# Side-chain swaps in a minibinder against an eL8/eL30-family ribosomal protein

The starting design is a 64-residue minibinder with four helices. It sits against a largely helical patch on its target, a ribosomal protein eL8/eL30/eS12/Gadd45 domain-containing protein. All structures and binding outcomes described here are computed, not measured.

Target sequence: MAPQKKTKKDANSINSKLALVMKSGKVTLGYKSTLKSLRSGKAKLIIIAGNTPPLRKSELEYYSMLSKAPIHHFSGNNIELGTACGKLFRCSTMAILDAGDSDILSDQQA

Starting design: MSELEREFEEFLAELPPSMQPYVRERYVDPADRRELLRKLRAFKKRNPGFIREYQERLAAEAAQ

Folding the sequences together gives this model.
Amino acid sequence: MAPQKKTKKDANSINSKLALVMKSGKVTLGYKSTLKSLRSGKAKLIIIAGNTPPLRKSELEYYSMLSKAPIHHFSGNNIELGTACGKLFRCSTMAILDAGDSDILSDQQA
Amino acid sequence: MSELEREFEEFLAELPPSMQPYVRERYVDPADRRELLRKLRAFKKRNPGFIREYQERLAAEAAQ
């Protein structure tokens, strides 16, 4: 459950930053909740799983333009994103409302 | 310019009331407004009918 190789790479990865957000910050998980957070202006960053359907990507792009909330395209699928958030369920879309102690909001490029 | 302001306000009026002040606050600079409208036009070409359907969904949710 704690491989040393993954721990080193995860320390510099989006997964490590997400884990810290889950501990010290606030997120909302799910497509509809993410849209609501964008419409209320609470979303600071949107994370979209790699296998998200194109129609949903377009809708999130529209909200992102309206909100000036950046989108991070997660390299894994919705199972991997859910696991990165410490969950036992799939997560195709999520929003970070408060990064807490994480520097995830400053890492918009990679 | 008054044409840019007109287009921006017309777009805002089509949004749900809860989003109008939020978008207006974020797009104060005329250059940002021009860029937004340009992006929306390109988005509309790639996604015909999307904005109309999105607005109808939001209105339905607000009305319950």

Binder F11, M19 and V23 gather around target L66, while binder L40, F43, F50, I51 and Y54 surround target Y62. Salt bridges flank these clusters, including binder D32 with target K68 and binder R57 with target E59.

Every swap is made in the binder. Each variant is built from and compared with the reference, the best design so far, which at first is the starting design.

## Y22L

Binder Y22, in helix 2, rests against target G41 and S67. With leucine here, predicted affinity increases, and the variant becomes the reference. L22 keeps both contacts, so the aromatic ring appears dispensable. A smaller side chain may fit more easily beside the target loop, although the contacts do not explain the gain.

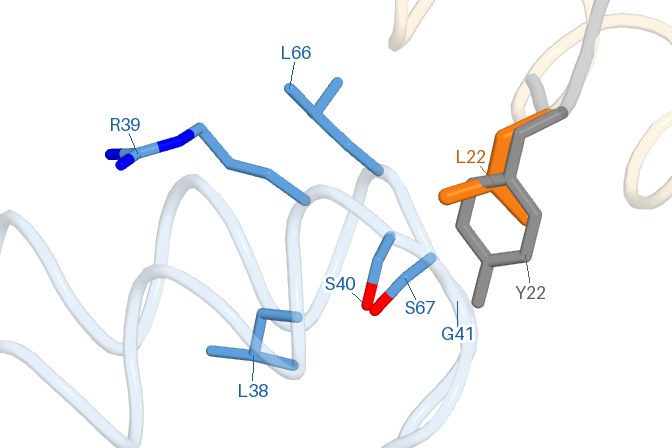
Y22L near target G41 and S67, with the old side chain in gray, the new one in orange and target residues in blue. Here and below, any dashes link polar atoms that lie close in one sampled model; the text follows the consensus of the predictions, so the two can differ.

## L22K and D32K

Lysines replace binder L22, which touches target G41 and S67, and D32, the helix 3 partner of target K68. The variant underperforms in silico and is dropped. K22 only grazes target R39 and S40, and K32 puts a positive charge near target K68. Lost packing and repulsion could both contribute.

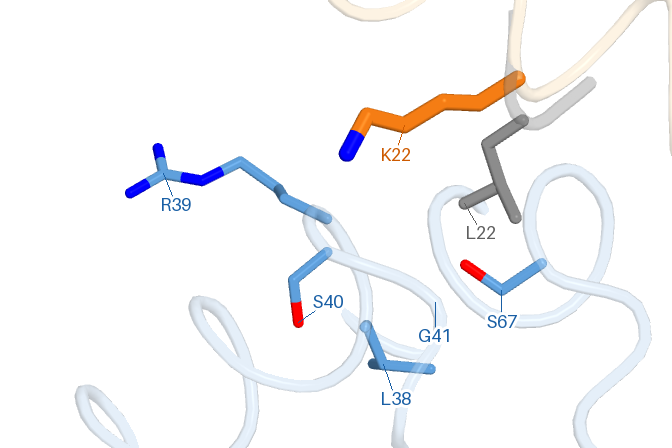
L22K beside target R39, S40, G41 and S67.

## K39R and Y54F

Binder K39 in helix 3 and Y54 in helix 4 make only glancing contact with target M65 and Y63, respectively. The swaps are expected to enhance affinity, and both are carried forward. Binder R39 lies against target M65, while F54 meets target L55, S58, E59 and Y62 and forms a backbone hydrogen bond with target Y63. Losing the hydroxyl may let the ring settle closer, but neither swap is tested alone.

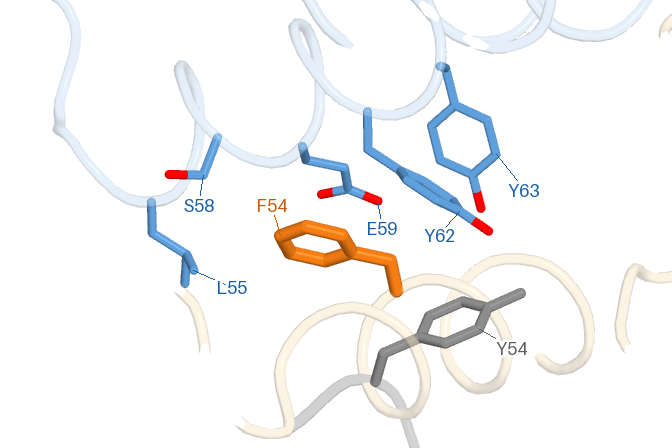
Y54F with target L55, S58, E59, Y62 and Y63.

## L15V and F43V

Valines replace binder L15, a loop residue touching target L66, and F43, which spans target S58, E61, Y62 and M65 from helix 3. Predicted affinity decreases, so the reference stands. V15 still reaches target L66, but V43 merely brushes target M65, and binder N47 loses its hydrogen bond to target S58. Valine is probably too small to cover the same surface as the ring.

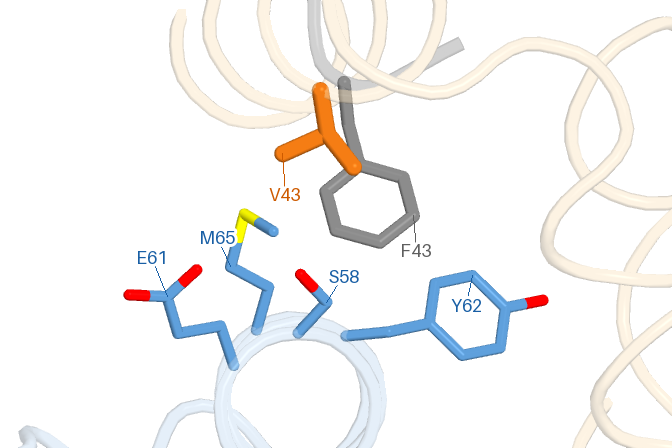
F43V facing target S58, E61, Y62 and M65.

## Y27T

Binder Y27, in the loop after helix 2, hydrogen-bonds to the backbone of target M65 and leans on target K68. The predicted effect of threonine is negative, and tyrosine stays. T27 makes no lasting contact, and the backbone hydrogen bond between binder R26 and target K68 disappears. Threonine also has a hydroxyl, but apparently lacks the reach to use it.

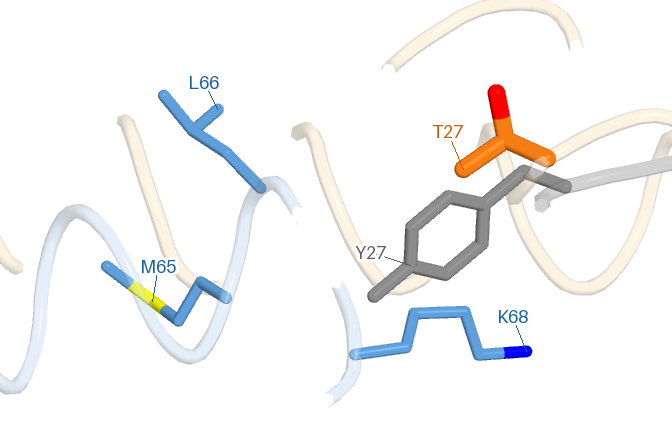
Y27T near target M65, L66 and K68.

## S18D and L40Q

Binder S18 in helix 2 has no persistent partner, while L40 in helix 3 touches target Y62. This variant outperforms the reference in silico and replaces it. D18 forms a salt bridge with target R39, which binder P16 now also touches, and Q40 shifts to target M65. The new charge pair plausibly offsets a lost bridge between binder R46 and target E61, though the swaps' shares cannot be separated.

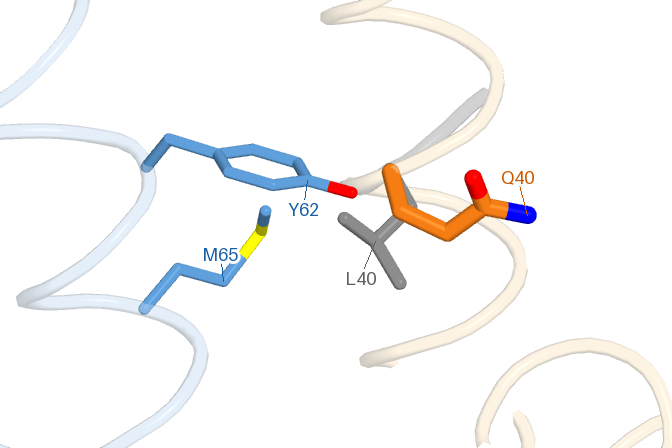
L40Q beside target Y62 and M65.

## Y27V and F54L

Aliphatic side chains replace two binder rings: Y27, which engages target M65 and K68, and F54, now against target Y62 and Y63. The pair is expected to reduce affinity and is not kept. V27 loses the hydrogen bond and scarcely reaches target K68, while L54 retains only target Y62. Shorter reach at either site is a likely cause.

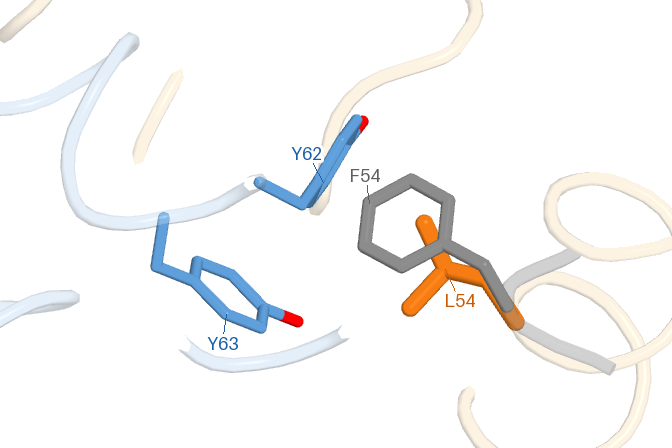
F54L next to target Y62 and Y63.

## D18S, Y27F and R39K

Binder D18 pairs with target R39, Y27 bonds to the backbone of target M65, and binder R39 rests on that same methionine. With all three swapped, predicted affinity decreases sharply, and the variant is discarded. S18 loses the salt bridge, F27 touches target L66 and K68 without the hydrogen bond, and K39 still meets target M65. Removing two polar anchors together may account for the size of the drop.

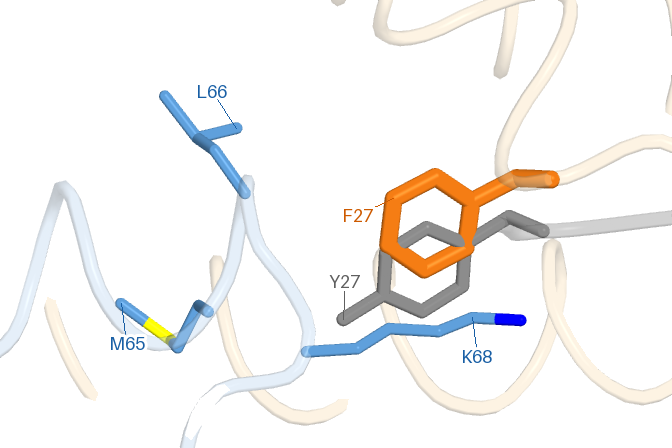
Y27F with target M65, L66 and K68.

## Y27Q and F50H

Glutamine replaces binder Y27 beside target M65 and K68, and histidine replaces F50, which covers target E59 and Y62 from helix 4. The predicted effect is negative, and neither swap is retained. Q27 bonds to the backbones of target M65 and L66 and still touches target K68. H50 turns to target L55 and hydrogen-bonds to target S58. The added polar bonds seem not to compensate for the original rings.

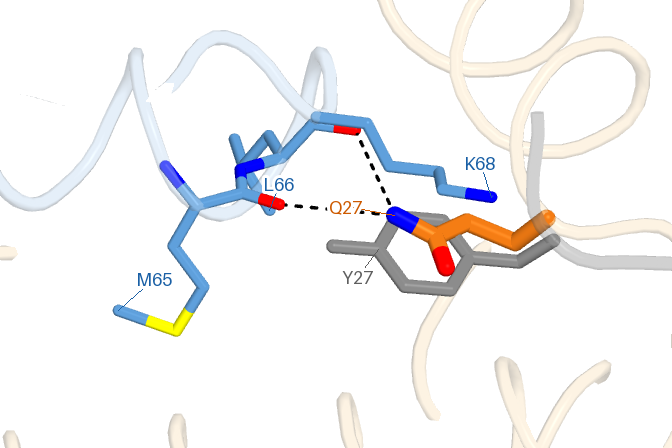
Y27Q alongside target M65, L66 and K68.

## D18S, P21A and R39E

Binder D18 bridges to target R39, P21 in helix 2 has no stable contact, and binder R39 lies on target M65. The variant underperforms in silico, leaving the reference unchanged. Neither S18 nor A21 engages the target, and E39 only skims target M65. The missing salt bridge and the looser cover of the methionine are both plausible costs.

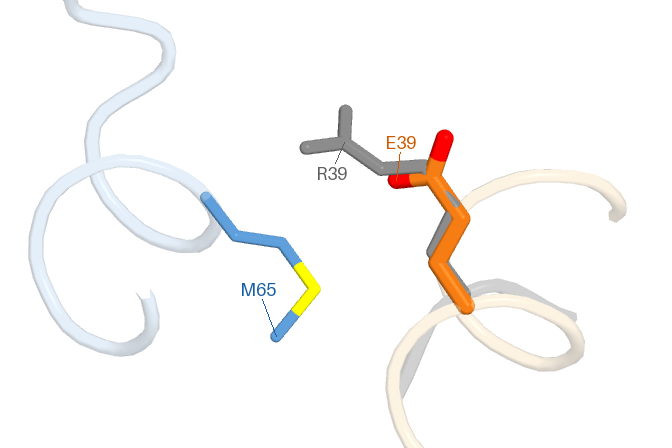
Binder swap R39E near target M65.

## M19R and D32N

Binder M19 in helix 2 nestles among target R39, Y63 and L66, and D32 pairs with target K68. These swaps are expected to reduce affinity greatly and are rejected. R19 loses target Y63 and L66 and brings its charge close to target R39, while N32 touches target K68 without a salt bridge. Repulsion probably compounds the loss of nonpolar contact and charge pairing.

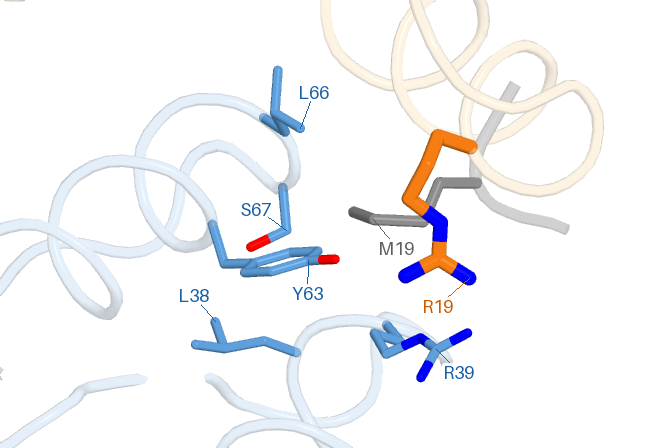
M19R among target L38, R39, Y63, L66 and S67.

## M19Y and R57Y

Tyrosines replace binder M19, which contacts target R39, Y63 and L66, and R57, the helix 4 partner of target E59. The predicted effect is strongly negative, so the reference holds. Y19 keeps methionine's partners, whereas Y57 gives up the salt bridge and only grazes target L35. That loss is the most visible explanation, but a poorly accommodated hydroxyl on Y19 could also matter.

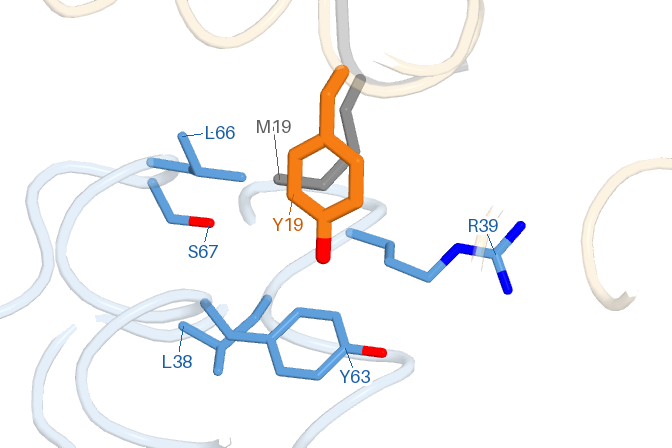
M19Y with target R39, Y63 and L66.

## D32E, G49E and E56A

Binder D32 pairs with target K68, while G49 and E56 in helix 4 make no consistent contact. Predicted affinity increases, and all three swaps enter the reference. E32 preserves the salt bridge, E49 reaches target L55, and A56 stays off the interface. Binder F43 also regains target M65. The extra contact may help, as may replacing a flexible glycine within a helix, but no swap is isolated.

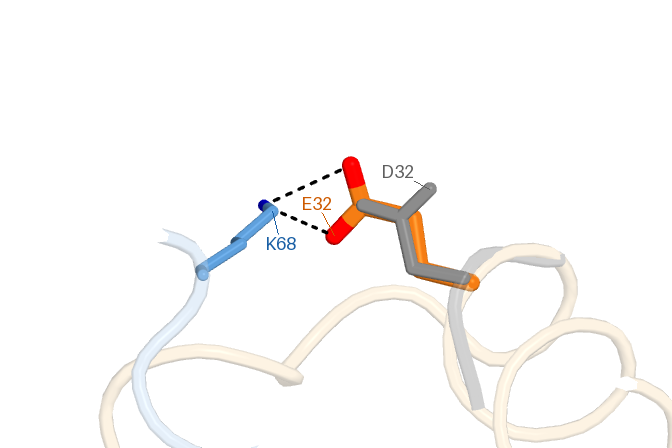
D32E beside target K68.

## E32Y, N47A and E49D

Binder E32 bridges to target K68, loop residue N47 hydrogen-bonds to target S58, and E49 touches target L55. The variant underperforms in silico and is set aside. Y32 lies against target K68 with no charge to pair, and neither A47 nor D49 holds a contact. These losses apparently outweigh new bonds from binder Q40 to target Y62 and from binder R46 to target E61.

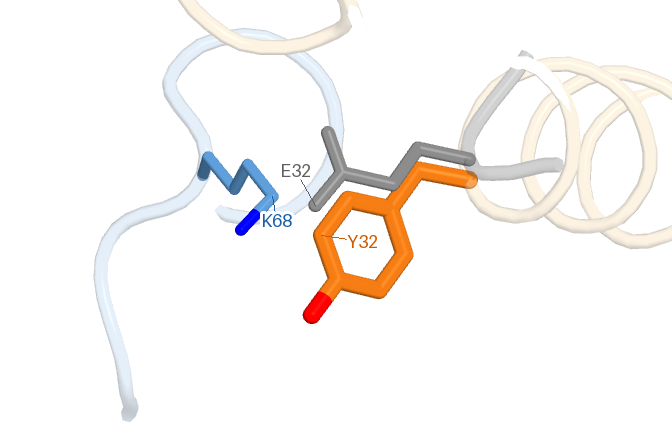
E32Y next to target K68.

## F50N

Binder F50 lies across target S58, E59 and Y62. With asparagine as the only swap, predicted affinity decreases steeply, and phenylalanine is retained. N50 touches target L55 instead, and binder N47 loses its bond to target S58. The site seems to need a large nonpolar surface, which a small amide cannot supply.

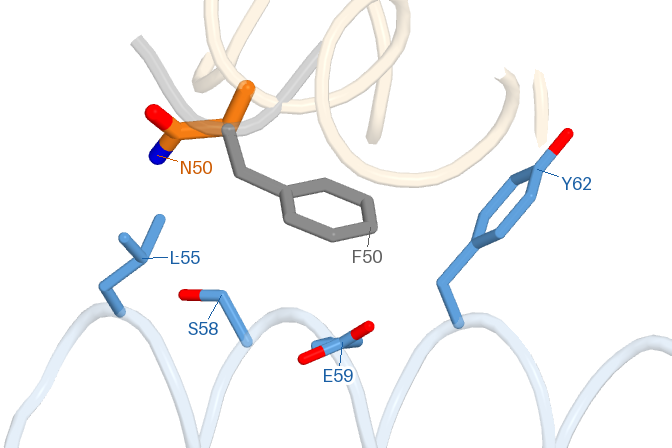
F50N with target L55, S58, E59 and Y62.

## L36Q and F50V

Binder L36 in helix 3 touches target M65, and F50 covers target S58, E59 and Y62. Together the swaps are expected to reduce affinity, and neither is adopted. Q36 bonds to the backbone of target M65, while V50 keeps target S58 and E59 but loses target Y62. Valine may do part of the ring's job, although the second swap clouds that reading.

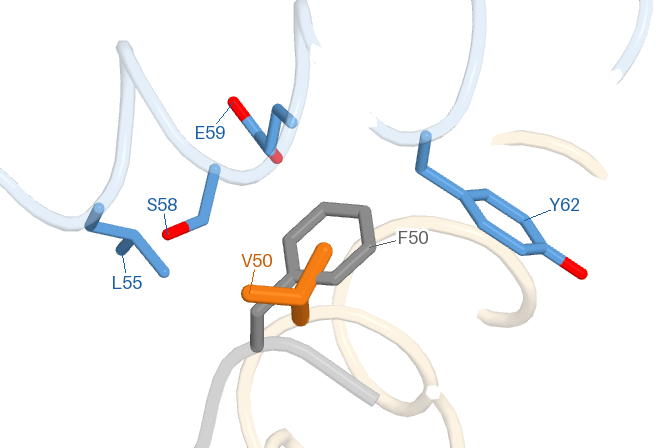
F50V near target L55, S58, E59 and Y62.

## F50H

Histidine, this time alone, replaces binder F50 against target S58, E59 and Y62. The variant underperforms by a wide margin in silico and is dropped. H50 again touches target L55 and bonds to target S58, leaving target E59 and Y62. Aromaticity alone therefore seems insufficient, perhaps because a polar ring seeks other partners.

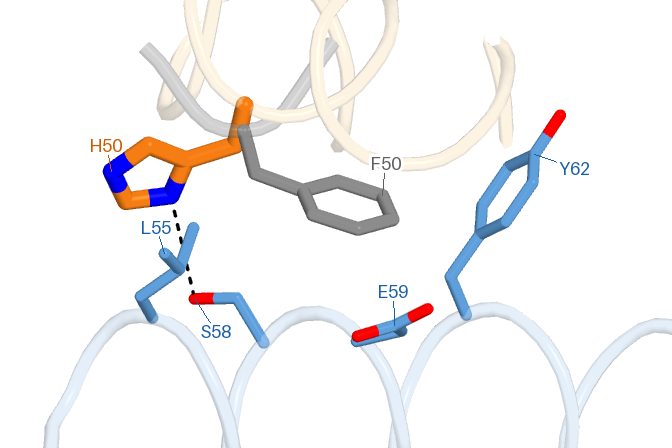
F50H facing target L55, S58, E59 and Y62.

## M19F

Binder M19 sits among target R39, Y63 and L66. Phenylalanine leaves predicted affinity essentially unchanged, and the reference keeps methionine. F19 holds the same partners and adds target S67, which binder L22 loses. The site appears to tolerate a nonpolar ring, so bulk alone is unlikely to explain the earlier result with M19Y and R57Y.

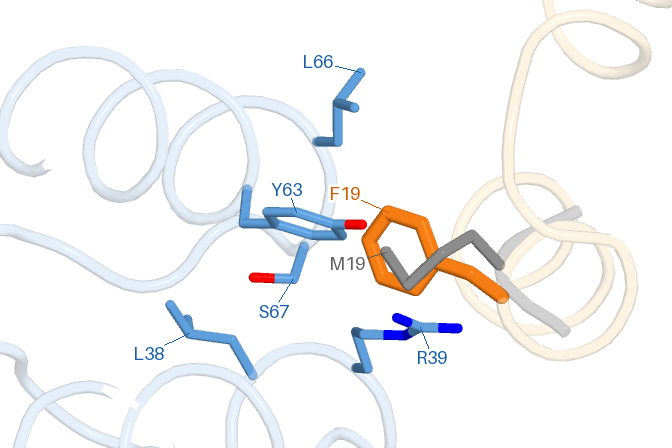
M19F among target R39, Y63, L66 and S67.

## L12H

Binder L12 in helix 1 has no sustained contact with the target. The predicted effect of histidine is about neutral, and the swap is not carried forward. H12 also stays clear of the target, which probably explains the indifference, even though binder P16 slips away from target R39.

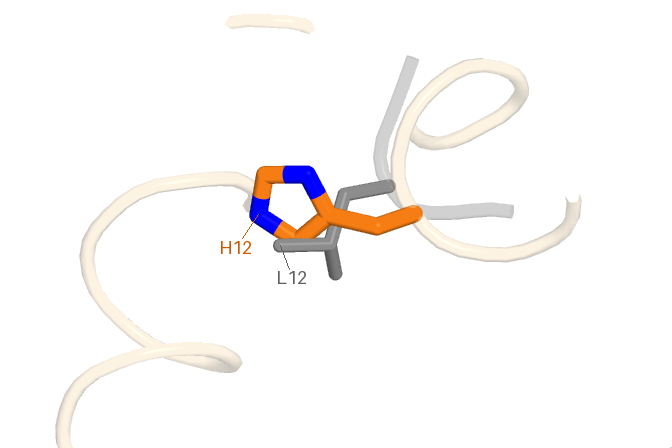
L12H, with no target residue near enough to draw.

## The final design and what the target favors

The best design carries Y22L, K39R, Y54F, S18D, L40Q, D32E, G49E and E56A. It far outperforms the starting design in silico, and its interface is predicted with confidence.

Final design: MSELEREFEEFLAELPPDMQPLVRERYVDPAERRELLRRQRAFKKRNPEFIREFQARLAAEAAQ

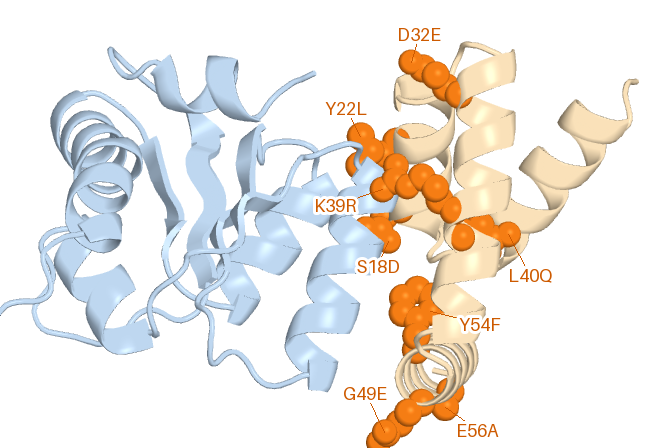
The final complex, with the target in pale blue, the binder in pale orange and side chains that differ from the start as orange spheres.

The predictions favor nonpolar cover for the target helix bearing Y62, Y63, M65 and L66. The clearest preference is phenylalanine at binder position 50, supported by two single swaps. Combined swaps suggest keeping the rings of binder F43 and F54 as well. Binder position 19 accepts methionine or phenylalanine, and position 22 prefers leucine to tyrosine. At position 27 the favored residue is tyrosine, which both reaches the backbone of target M65 and lies against target K68.

Around this core, the favored designs match charges: binder D18 with target R39, binder E32 with target K68, and binder R57 with target E59. They also keep binder R39 on target M65 and binder N47 bonded to target S58. The evidence for all of these comes from combined swaps.

The predictions argue against positive charges facing target R39 or K68, against shrinking the binder's rings at positions 27, 43, 50 and 54, and especially against a polar side chain at position 50, even one that gains a hydrogen bond.